Researcher: What surface does this minibinder cover?

Modeller: A mostly helical, hydrophobic face of a bacterial serine acetyltransferase. The structures here are models, and every effect on binding is computed from them rather than measured.

Researcher: The target sequence is MRSVFERIREDFETHERDAWRQGFWALVVYRFGVWRYGVRSRWVRKPLSFVYRISRLAVQVLTGIDLPCEARIGRRLRIDHFGSLIVSGDTVIGDDCVLRHGVTLGLRHTGVRGAPRLGDRVDVGAGAKILGPVRIGDDVAIGANAVVLCDVPDRSIAVGVPAAVKPRKERS

Our first reference, the starting binder, is GDDDDDDIDEEDLKAFEKFLQSDVFKEIIKFYIKVVNLFAGNGAGDISLEELKKLLKKFLKGFKMAVEYVEKN

This is the structural model for those sequences.
């Protein structure tokens, strides 16, 4: 787990080396939460888990961002945040993704397992809802306020309520 | 003691006691005191962006110390 601080350094760079970015704070606490799960001694792990729970609550209260350590979040996640961001504990997010305010990555139904799985370089517009066990491919753009309830192939755009999937134009 | 369960509990208690005396635990306590002072003592509306930045730096310092402690123990 020596790489945890390399991931945090990448998070800092991804947020333009600006410690004022609330997304960076949320990611630091998230990565601490993931790291402390691997601590073998329960007597050391339990105080660290308490630190994690309090810190996660503080981040949620101060920023509106909730990134549970049970989610699997890749490298260089960018959080452009001016409001709430909710991520379910079963969610998988690949590398180089962007999440904005008002986004929900969650379950479709209470008690039904299955959270979204996002690939790499997914750009999620403000207010979008990606719900249930859907697979979002690489290089996908999700429109603002879209409600995504189906799989989205690589290099696609999903817009609307419910979202419709269209091929993405070449990005440069 | 004569209780076989004491061996497992005693080792866990020794590990916990060692942790309580560590610089990591002291840093955890300092962090909590700072958080309490920032939120309760002066009102939540008094927390500046500079104070939040200092809190992040302290969190990261404690995090590094915790990683080093776990690797050594």
């Amino acid at each position: 787990m020596r790489s945890v601080f390399e991931r945090i350094r990448e998070d800092f760079e991804t947020h333009e080396r600006d410690a004022w970015r609330q997304g960076f704070w949320a990611l630091v606490v998230y990565r601490f939460g993931v790291w402390r799960y691997g601590v073998r001694s329960r007597w050391v792990r339990k105080p660290l888990s308490f630190v994690y729970r309090i810190s996660r609550l503080a981040v949620q209260v101060l920023t509106g961002i909730d990134l549970p350590c049970e989610a699997r979040i890749g490298r260089r996640l960018r959080i452009d945040h001016f409001g709430s961001l909710i991520v379910s504990g079963d969610t998988v997010i690949g590398d180089d993704c962007v999440l904005r305010h008002g986004v929900t990555l969650g379950l479709r139904h209470t008690g039904v397992r299955g959270a979204p799985r996002l690939g790499d370089r997914v750009d999620v517009g403000a207010g979008a809802k990606i719900l249930g066990p859907v697979r979002i491919g690489d290089d996908v753009a999700i429109g603002a306020n879209a409600v995504v309830l189906c799989d989205v192939p690589d290099r696609s755009i999903a817009v609307g309520v419910p979202a419709a999937v269209k091929p993405r134009k070449e990005r440069s | 003691g004569d209780d076989d369960d004491d061996d497992i509990d005693e080792e866990d208690l020794k590990a916990f006691e060692k942790f309580l005396q560590s610089d990591v635990f002291k840093e955890i306590i300092k962090f909590y005191i700072k958080v309490v002072n920032l939120f309760a003592g002066n009102g939540a509306g008094d927390i500046s962006l500079e104070e939040l930045k200092k809190l992040l730096k302290k969190f990261l310092k404690g995090f590094k110390m915790a990683v080093e402690y776990v690797e050594k123990n």

The first mutant combines p.Leu49Gln, p.Leu56Glu and p.Phe63Ala. Binder Leu49 touches target Trp20, Leu56 meets Phe24, Trp25 and Val28, and Phe63 sits among Val4, Phe5, Ile8, Arg31, Phe32 and Trp35. Is predicted binding better or worse?

Modeller: Far worse, with no reliable placement. Alanine probably leaves a cavity, and glutamate brings charge against greasy side chains.

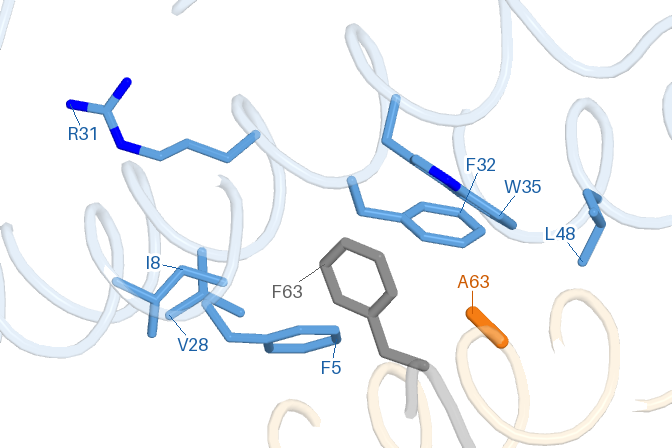
Replacement p.Phe63Ala overlaid on the reference pose near target Phe5, Phe32 and Trp35, with the old side chain gray, the new orange and target residues blue. The close-ups each come from a single predicted structure, whose polar contacts are dashed; the discussion ignores those that don't recur across predictions.

Researcher: Next are p.Phe39Leu, p.Glu50Leu and p.Phe63Thr. Binder Phe39 touches target Leu62, Glu50 grazes Trp20, and Phe63 occupies that same pocket. True or false: predicted affinity rises?

Modeller: False; it falls, and the pose is uncertain. Small, polar threonine may fill the pocket poorly, though the other replacements could contribute.

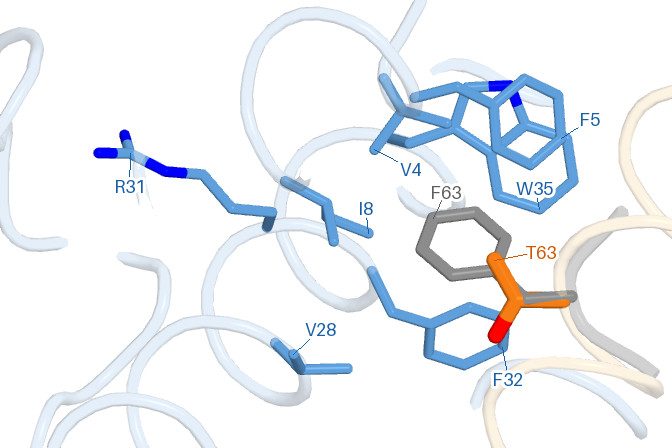
Replacement p.Phe63Thr near target Phe5, Phe32 and Trp35.

Researcher: Binder Phe59 contacts target Val28, Val29, Phe32, Val51 and Ser55, while Leu60 touches Val28. How do p.Phe59Tyr and p.Leu60Glu change binding?

Modeller: They erode predicted binding severely, leaving no dependable pose. Burying a hydroxyl and a carboxylate in this oily patch is probably costly.

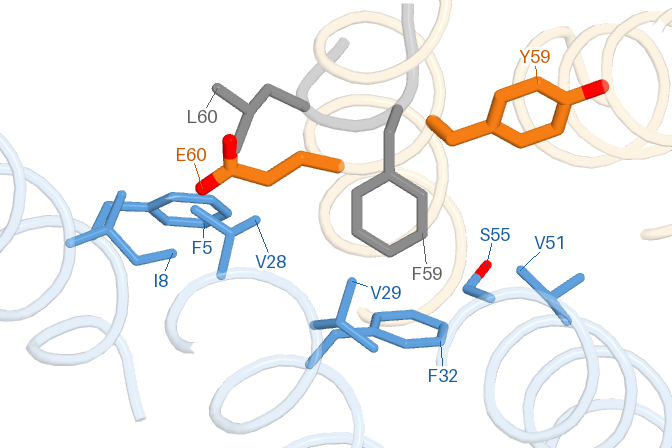
Replacements p.Phe59Tyr and p.Leu60Glu overlaid on the reference pose near target Val28, Phe32 and Ser55.

Researcher: Binder Lys53 lies against target Trp20, with Phe59 and Phe63 in their pockets. Do p.Lys53Arg, p.Phe59Tyr and p.Phe63Arg weaken binding?

Modeller: Yes, greatly, in the prediction, and the binder finds no clear position. Arginine at 63 would put charge among hydrophobic residues near target Arg31, one plausible cause.

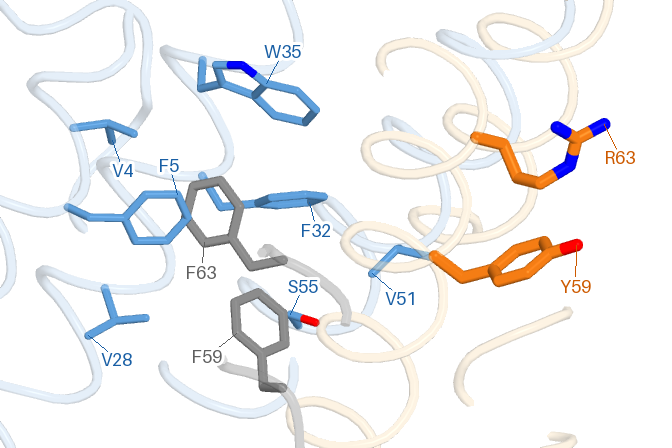
Replacements p.Phe63Arg and p.Phe59Tyr overlaid on the reference pose near target Val28, Phe32 and Trp35.

Researcher: Take p.Leu49Lys, p.Leu56Met and p.Val70Asn. The binder's leucines touch target Trp20 and the Trp25 patch respectively, and Val70 meets Trp35 and Val39. Gain, loss or neutral?

Modeller: A predicted gain, so this becomes the reference. Binder Lys49 and Asn70 keep their predecessors' partners, while Met56 retains Trp25 and trades Phe24 and Val28 for Val59. Binder Tyr32 loses Ile54, and Leu60 loosens from Val28. Flexible methionine may fit better, and the ends of this helix may tolerate polarity, but the effects are inseparable.

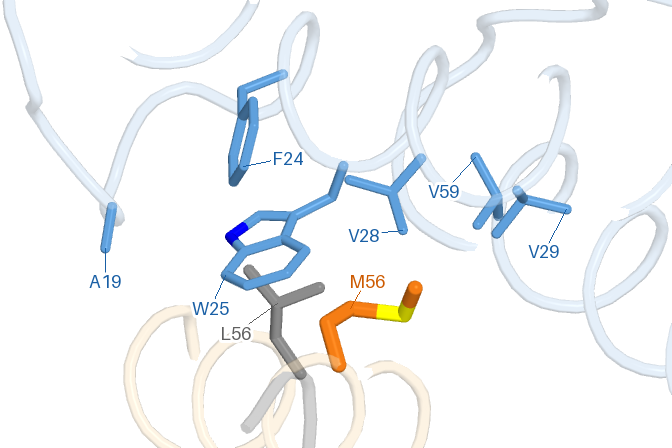
Replacement p.Leu56Met near target Trp25, Val28 and Val59.

Researcher: Binder Phe39 now touches target Ala58 and Leu62, and Phe59 keeps its pocket. Are p.Phe39Ile and p.Phe59Trp an improvement or a regression?

Modeller: A predicted regression. Binder Ile39 has no stable contact, and Trp59 hydrogen-bonds to target Ser55 but loses Val51. The bond apparently cannot offset the lost packing.

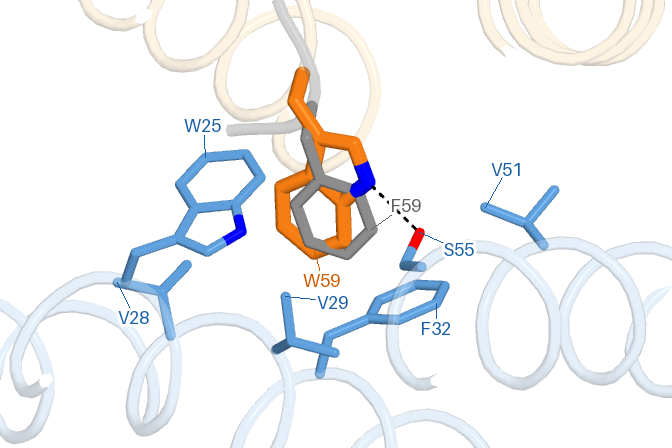
Replacement p.Phe59Trp near target Phe32, Val51 and Ser55.

Researcher: Binder Phe31 rests on target Val51, and Leu60 only brushes Phe5, Ile8, Trp25 and Val28. Would p.Phe31Tyr with p.Leu60Met bind better or worse?

Modeller: Better, by prediction, and both carry forward. Binder Tyr31 keeps Val51, adds Ile54 and hydrogen-bonds to Ser55. Met60 settles against Phe5 and Ile8, though Phe63 loses Arg31. A hydroxyl with a partner and a longer hydrophobic reach could each help.

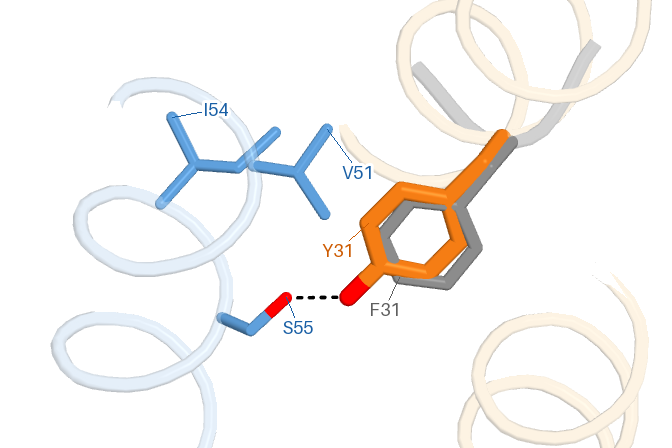
Replacement p.Phe31Tyr near target Val51, Ile54 and Ser55.

Researcher: Consider p.Val35Gln, p.Phe39Leu and p.Tyr69Ala. Binder Val35 grazes target Ile54, Phe39 covers Ala58, Val61 and Leu62, and Tyr69 touches Val44. True or false: predicted affinity rises?

Modeller: False; it drops sharply, with no trustworthy pose. Losing both rings probably strips away hydrophobic cover, and glutamine may disturb the binder's own packing.

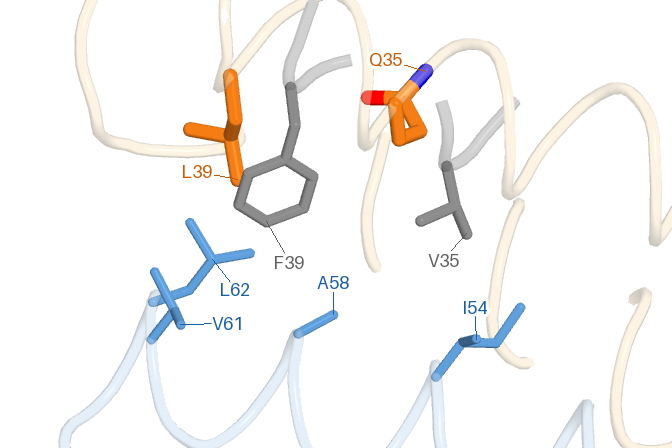
Replacements p.Phe39Leu and p.Val35Gln overlaid on the reference pose near target Ile54, Ala58 and Leu62.

Researcher: Binder Phe19 touches target Val44 and Pro47, Ile28 touches Val51, and Leu55 has no regular partner. What do p.Phe19Leu, p.Ile28Ala and p.Leu55His do?

Modeller: They badly erode predicted binding. Binder Leu19 and Ala28 keep those partners and His55 reaches target Trp25, but the binder shifts, and Tyr31 loses its packing and hydrogen bond. The original side chains may brace the helices in position.

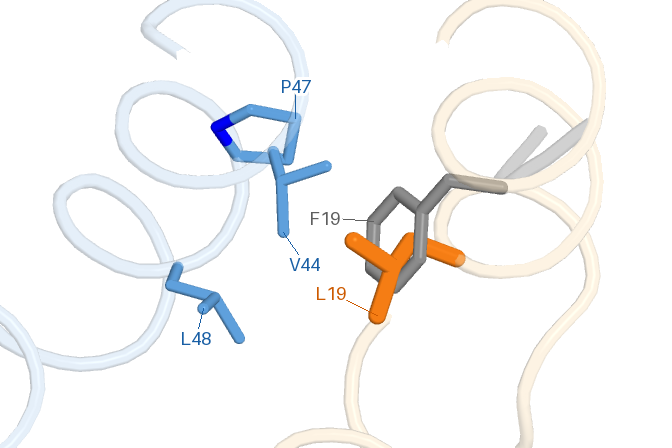
Replacement p.Phe19Leu near target Val44 and Pro47, with the reference binder overlaid on the new pose.

Researcher: Binder Phe59 and Phe63 flank target Phe32 in their pockets. Do p.Phe59Met and p.Phe63Met weaken binding?

Modeller: Yes, by a large predicted margin. Binder Met59 holds only Val28 and Val29, and Met63 loses Trp35. Small gains elsewhere don't compensate. Hydrophobicity alone seems insufficient, with at least one site needing a broad, flat ring.

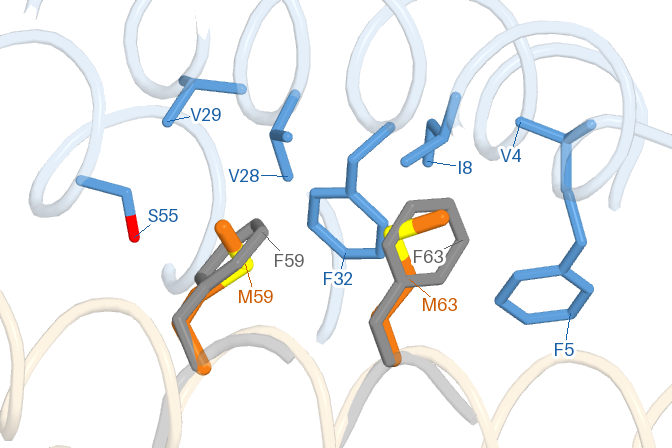
Replacements p.Phe63Met and p.Phe59Met near target Phe5, Val28 and Phe32.

Researcher: Now p.Ala44Phe, p.Met56Phe and p.Lys64Ile. Binder Ala44 skims target Val61 and Leu62, Met56 touches Trp25 and Val59, and Lys64 touches Phe5. Gain, loss or neutral?

Modeller: Neutral in the prediction, so the reference stays. Binder Phe44 meets Val61, Phe56 covers Trp20, Phe24, Trp25 and Val28, and Ile64 keeps Phe5. However, binder Ile47, Glu50 and Met60 lose contacts, so the bulk may merely redistribute packing.

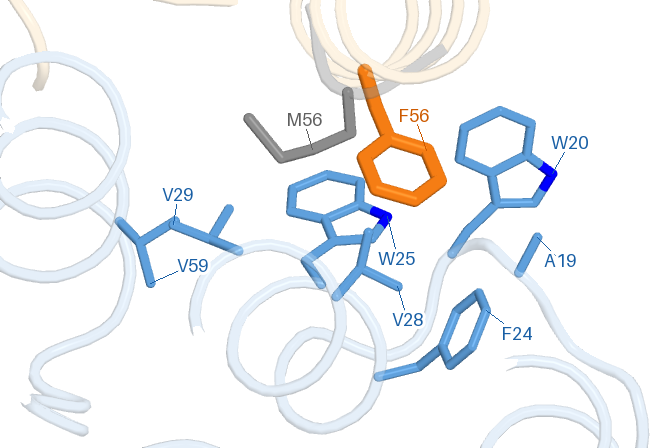
Replacement p.Met56Phe near target Trp20, Phe24, Trp25 and Val28.

Researcher: Binder Asp12 touches target Trp43 and forms a salt bridge with Arg42, Ala15 grazes Ser41, and Lys53 meets Ala19 and Trp20. Are p.Asp12Ala, p.Ala15His and p.Lys53Gln an improvement or a regression?

Modeller: Neither; predicted binding is on par. Binder Ala12 loses the bridge and only skims Trp43, His15 finds no lasting partner, and Gln53 keeps just Trp20. The bridge may matter little because water competes for exposed charges.

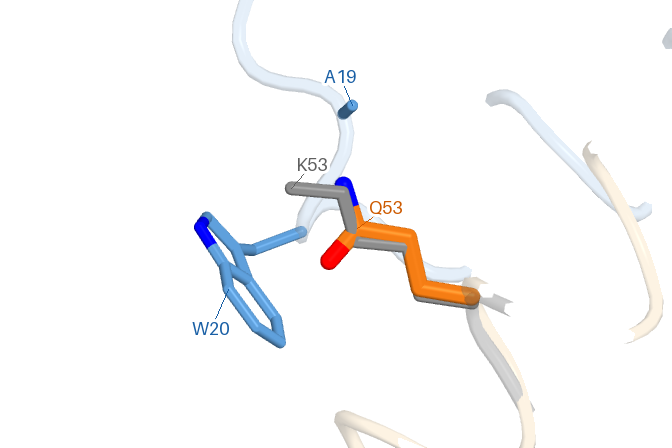
Replacement p.Lys53Gln near target Ala19 and Trp20.

Researcher: Binder Phe16 touches target Trp43, Lys53 meets Ala19 and Trp20, and Lys64 meets Phe5. Would p.Phe16Trp, p.Lys53Met and p.Lys64Met bind better or worse?

Modeller: Better, as modelled, making this the reference. The partners are unchanged, so contacts don't explain it. Methionine offers lysine's reach without its charge, and tryptophan a wider ring, either of which might help.

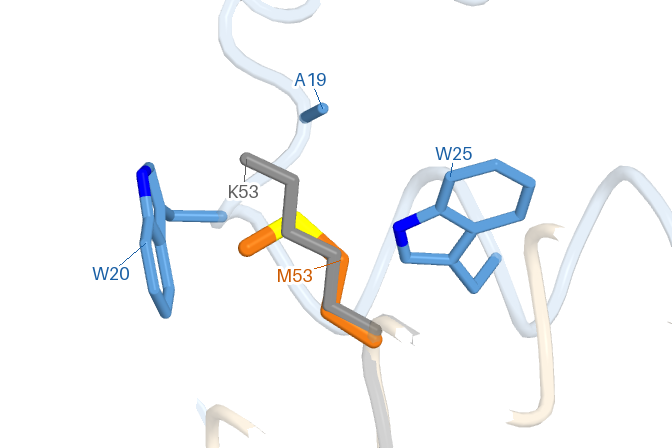
Replacement p.Lys53Met near target Ala19, Trp20 and Trp25.

Researcher: Binder Asp7 and Ile8, in the opening loop, have no consistent target contact. True or false: p.Asp7Pro with p.Ile8Met raises predicted affinity?

Modeller: False; it stays level. Binder Pro7 brushes target Arg42, Met8 meets Trp43, and Asp6 gains a backbone hydrogen bond to Arg42. Contacts from a probably mobile tail may be worth little.

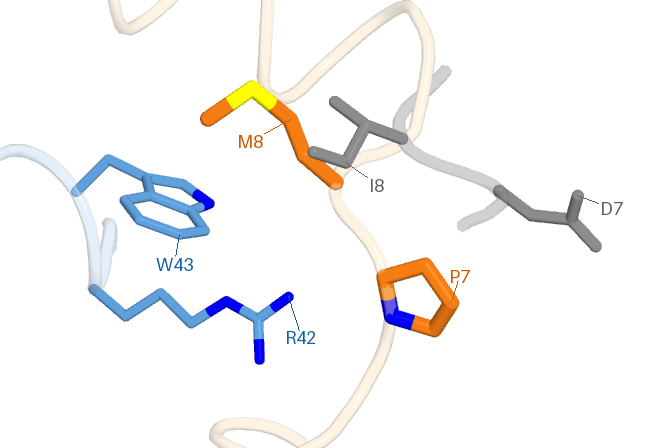
Replacements p.Ile8Met and p.Asp7Pro near target Arg42 and Trp43.

Researcher: Binder Ile28 touches target Val51, Lys49 touches Trp20, and Phe63 fills the pocket by Phe5. How do p.Ile28Val, p.Lys49Tyr and p.Phe63Tyr change binding?

Modeller: They strongly erode predicted binding, and the pose moves. Binder Val28 keeps Val51, and Tyr49 adds Gln22 and Phe82. Tyr63 hydrogen-bonds to the backbone of target Phe32, but it loses Phe5, as do binder Met60 and Val67. Accommodating the hydroxyl may displace the helix, though Tyr49 could too.

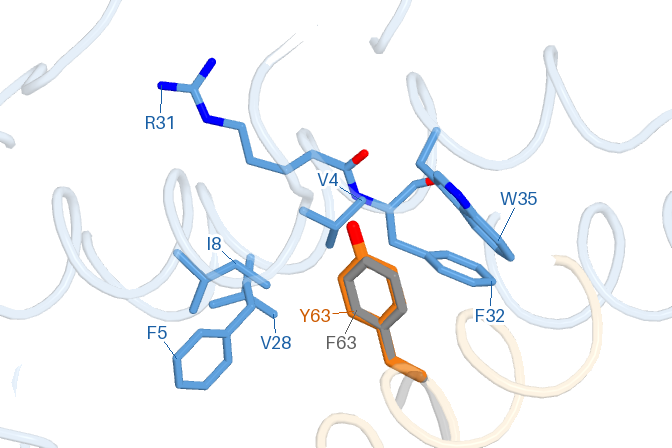
Replacement p.Phe63Tyr near target Phe5, Phe32 and Trp35.

Researcher: Binder Gly1 has no steady partner, and Asp12 now only grazes target Trp43. Do p.Gly1Ser and p.Asp12Glu weaken binding?

Modeller: No, predicted binding looks unaffected. Binder Ser1 stays free, while Glu12 lies against Trp43 and forms a salt bridge with Arg42. Again, that bridge seems to count for little.

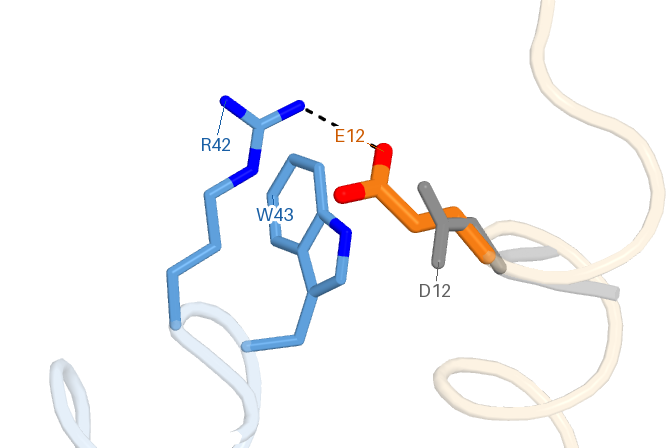
Replacement p.Asp12Glu near target Arg42 and Trp43.

Researcher: Which design comes out best?

Modeller: The one carrying p.Phe16Trp, p.Phe31Tyr, p.Leu49Lys, p.Lys53Met, p.Leu56Met, p.Leu60Met, p.Lys64Met and p.Val70Asn. It has a confidently modelled interface and far better predicted binding than the start.

Its sequence is GDDDDDDIDEEDLKAWEKFLQSDVFKEIIKYYIKVVNLFAGNGAGDISKEELMKLMKKFMKGFMMAVEYNEKN

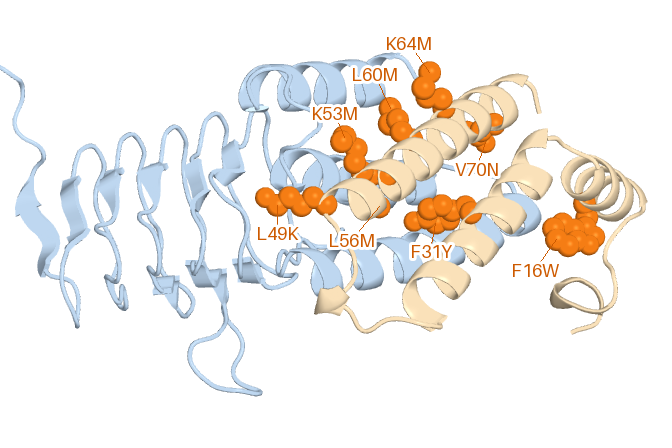
The final complex, with the target pale blue, the binder pale orange and side chains that differ from the start as orange spheres.

Researcher: What does this target want from a binder?

Modeller: The predictions favor phenylalanine at binder positions 59 and 63, on either side of target Phe32. Every mutant altering either fares worse, although always with other replacements present. Around them, the favored design has methionines at 53, 56, 60 and 64, covering target Trp20, Trp25, Ile8 and Phe5, and Tyr31 bonding to target Ser55. Binder Trp16, Phe19, Ile28, Phe39 and Tyr69 extend the hydrophobic cover, while positions 49 and 70 accept polar residues.

The predictions argue against burying charge, shrinking the aromatic anchors or trading their packing for a hydrogen bond, and show little return from tail contacts or a salt bridge to target Arg42.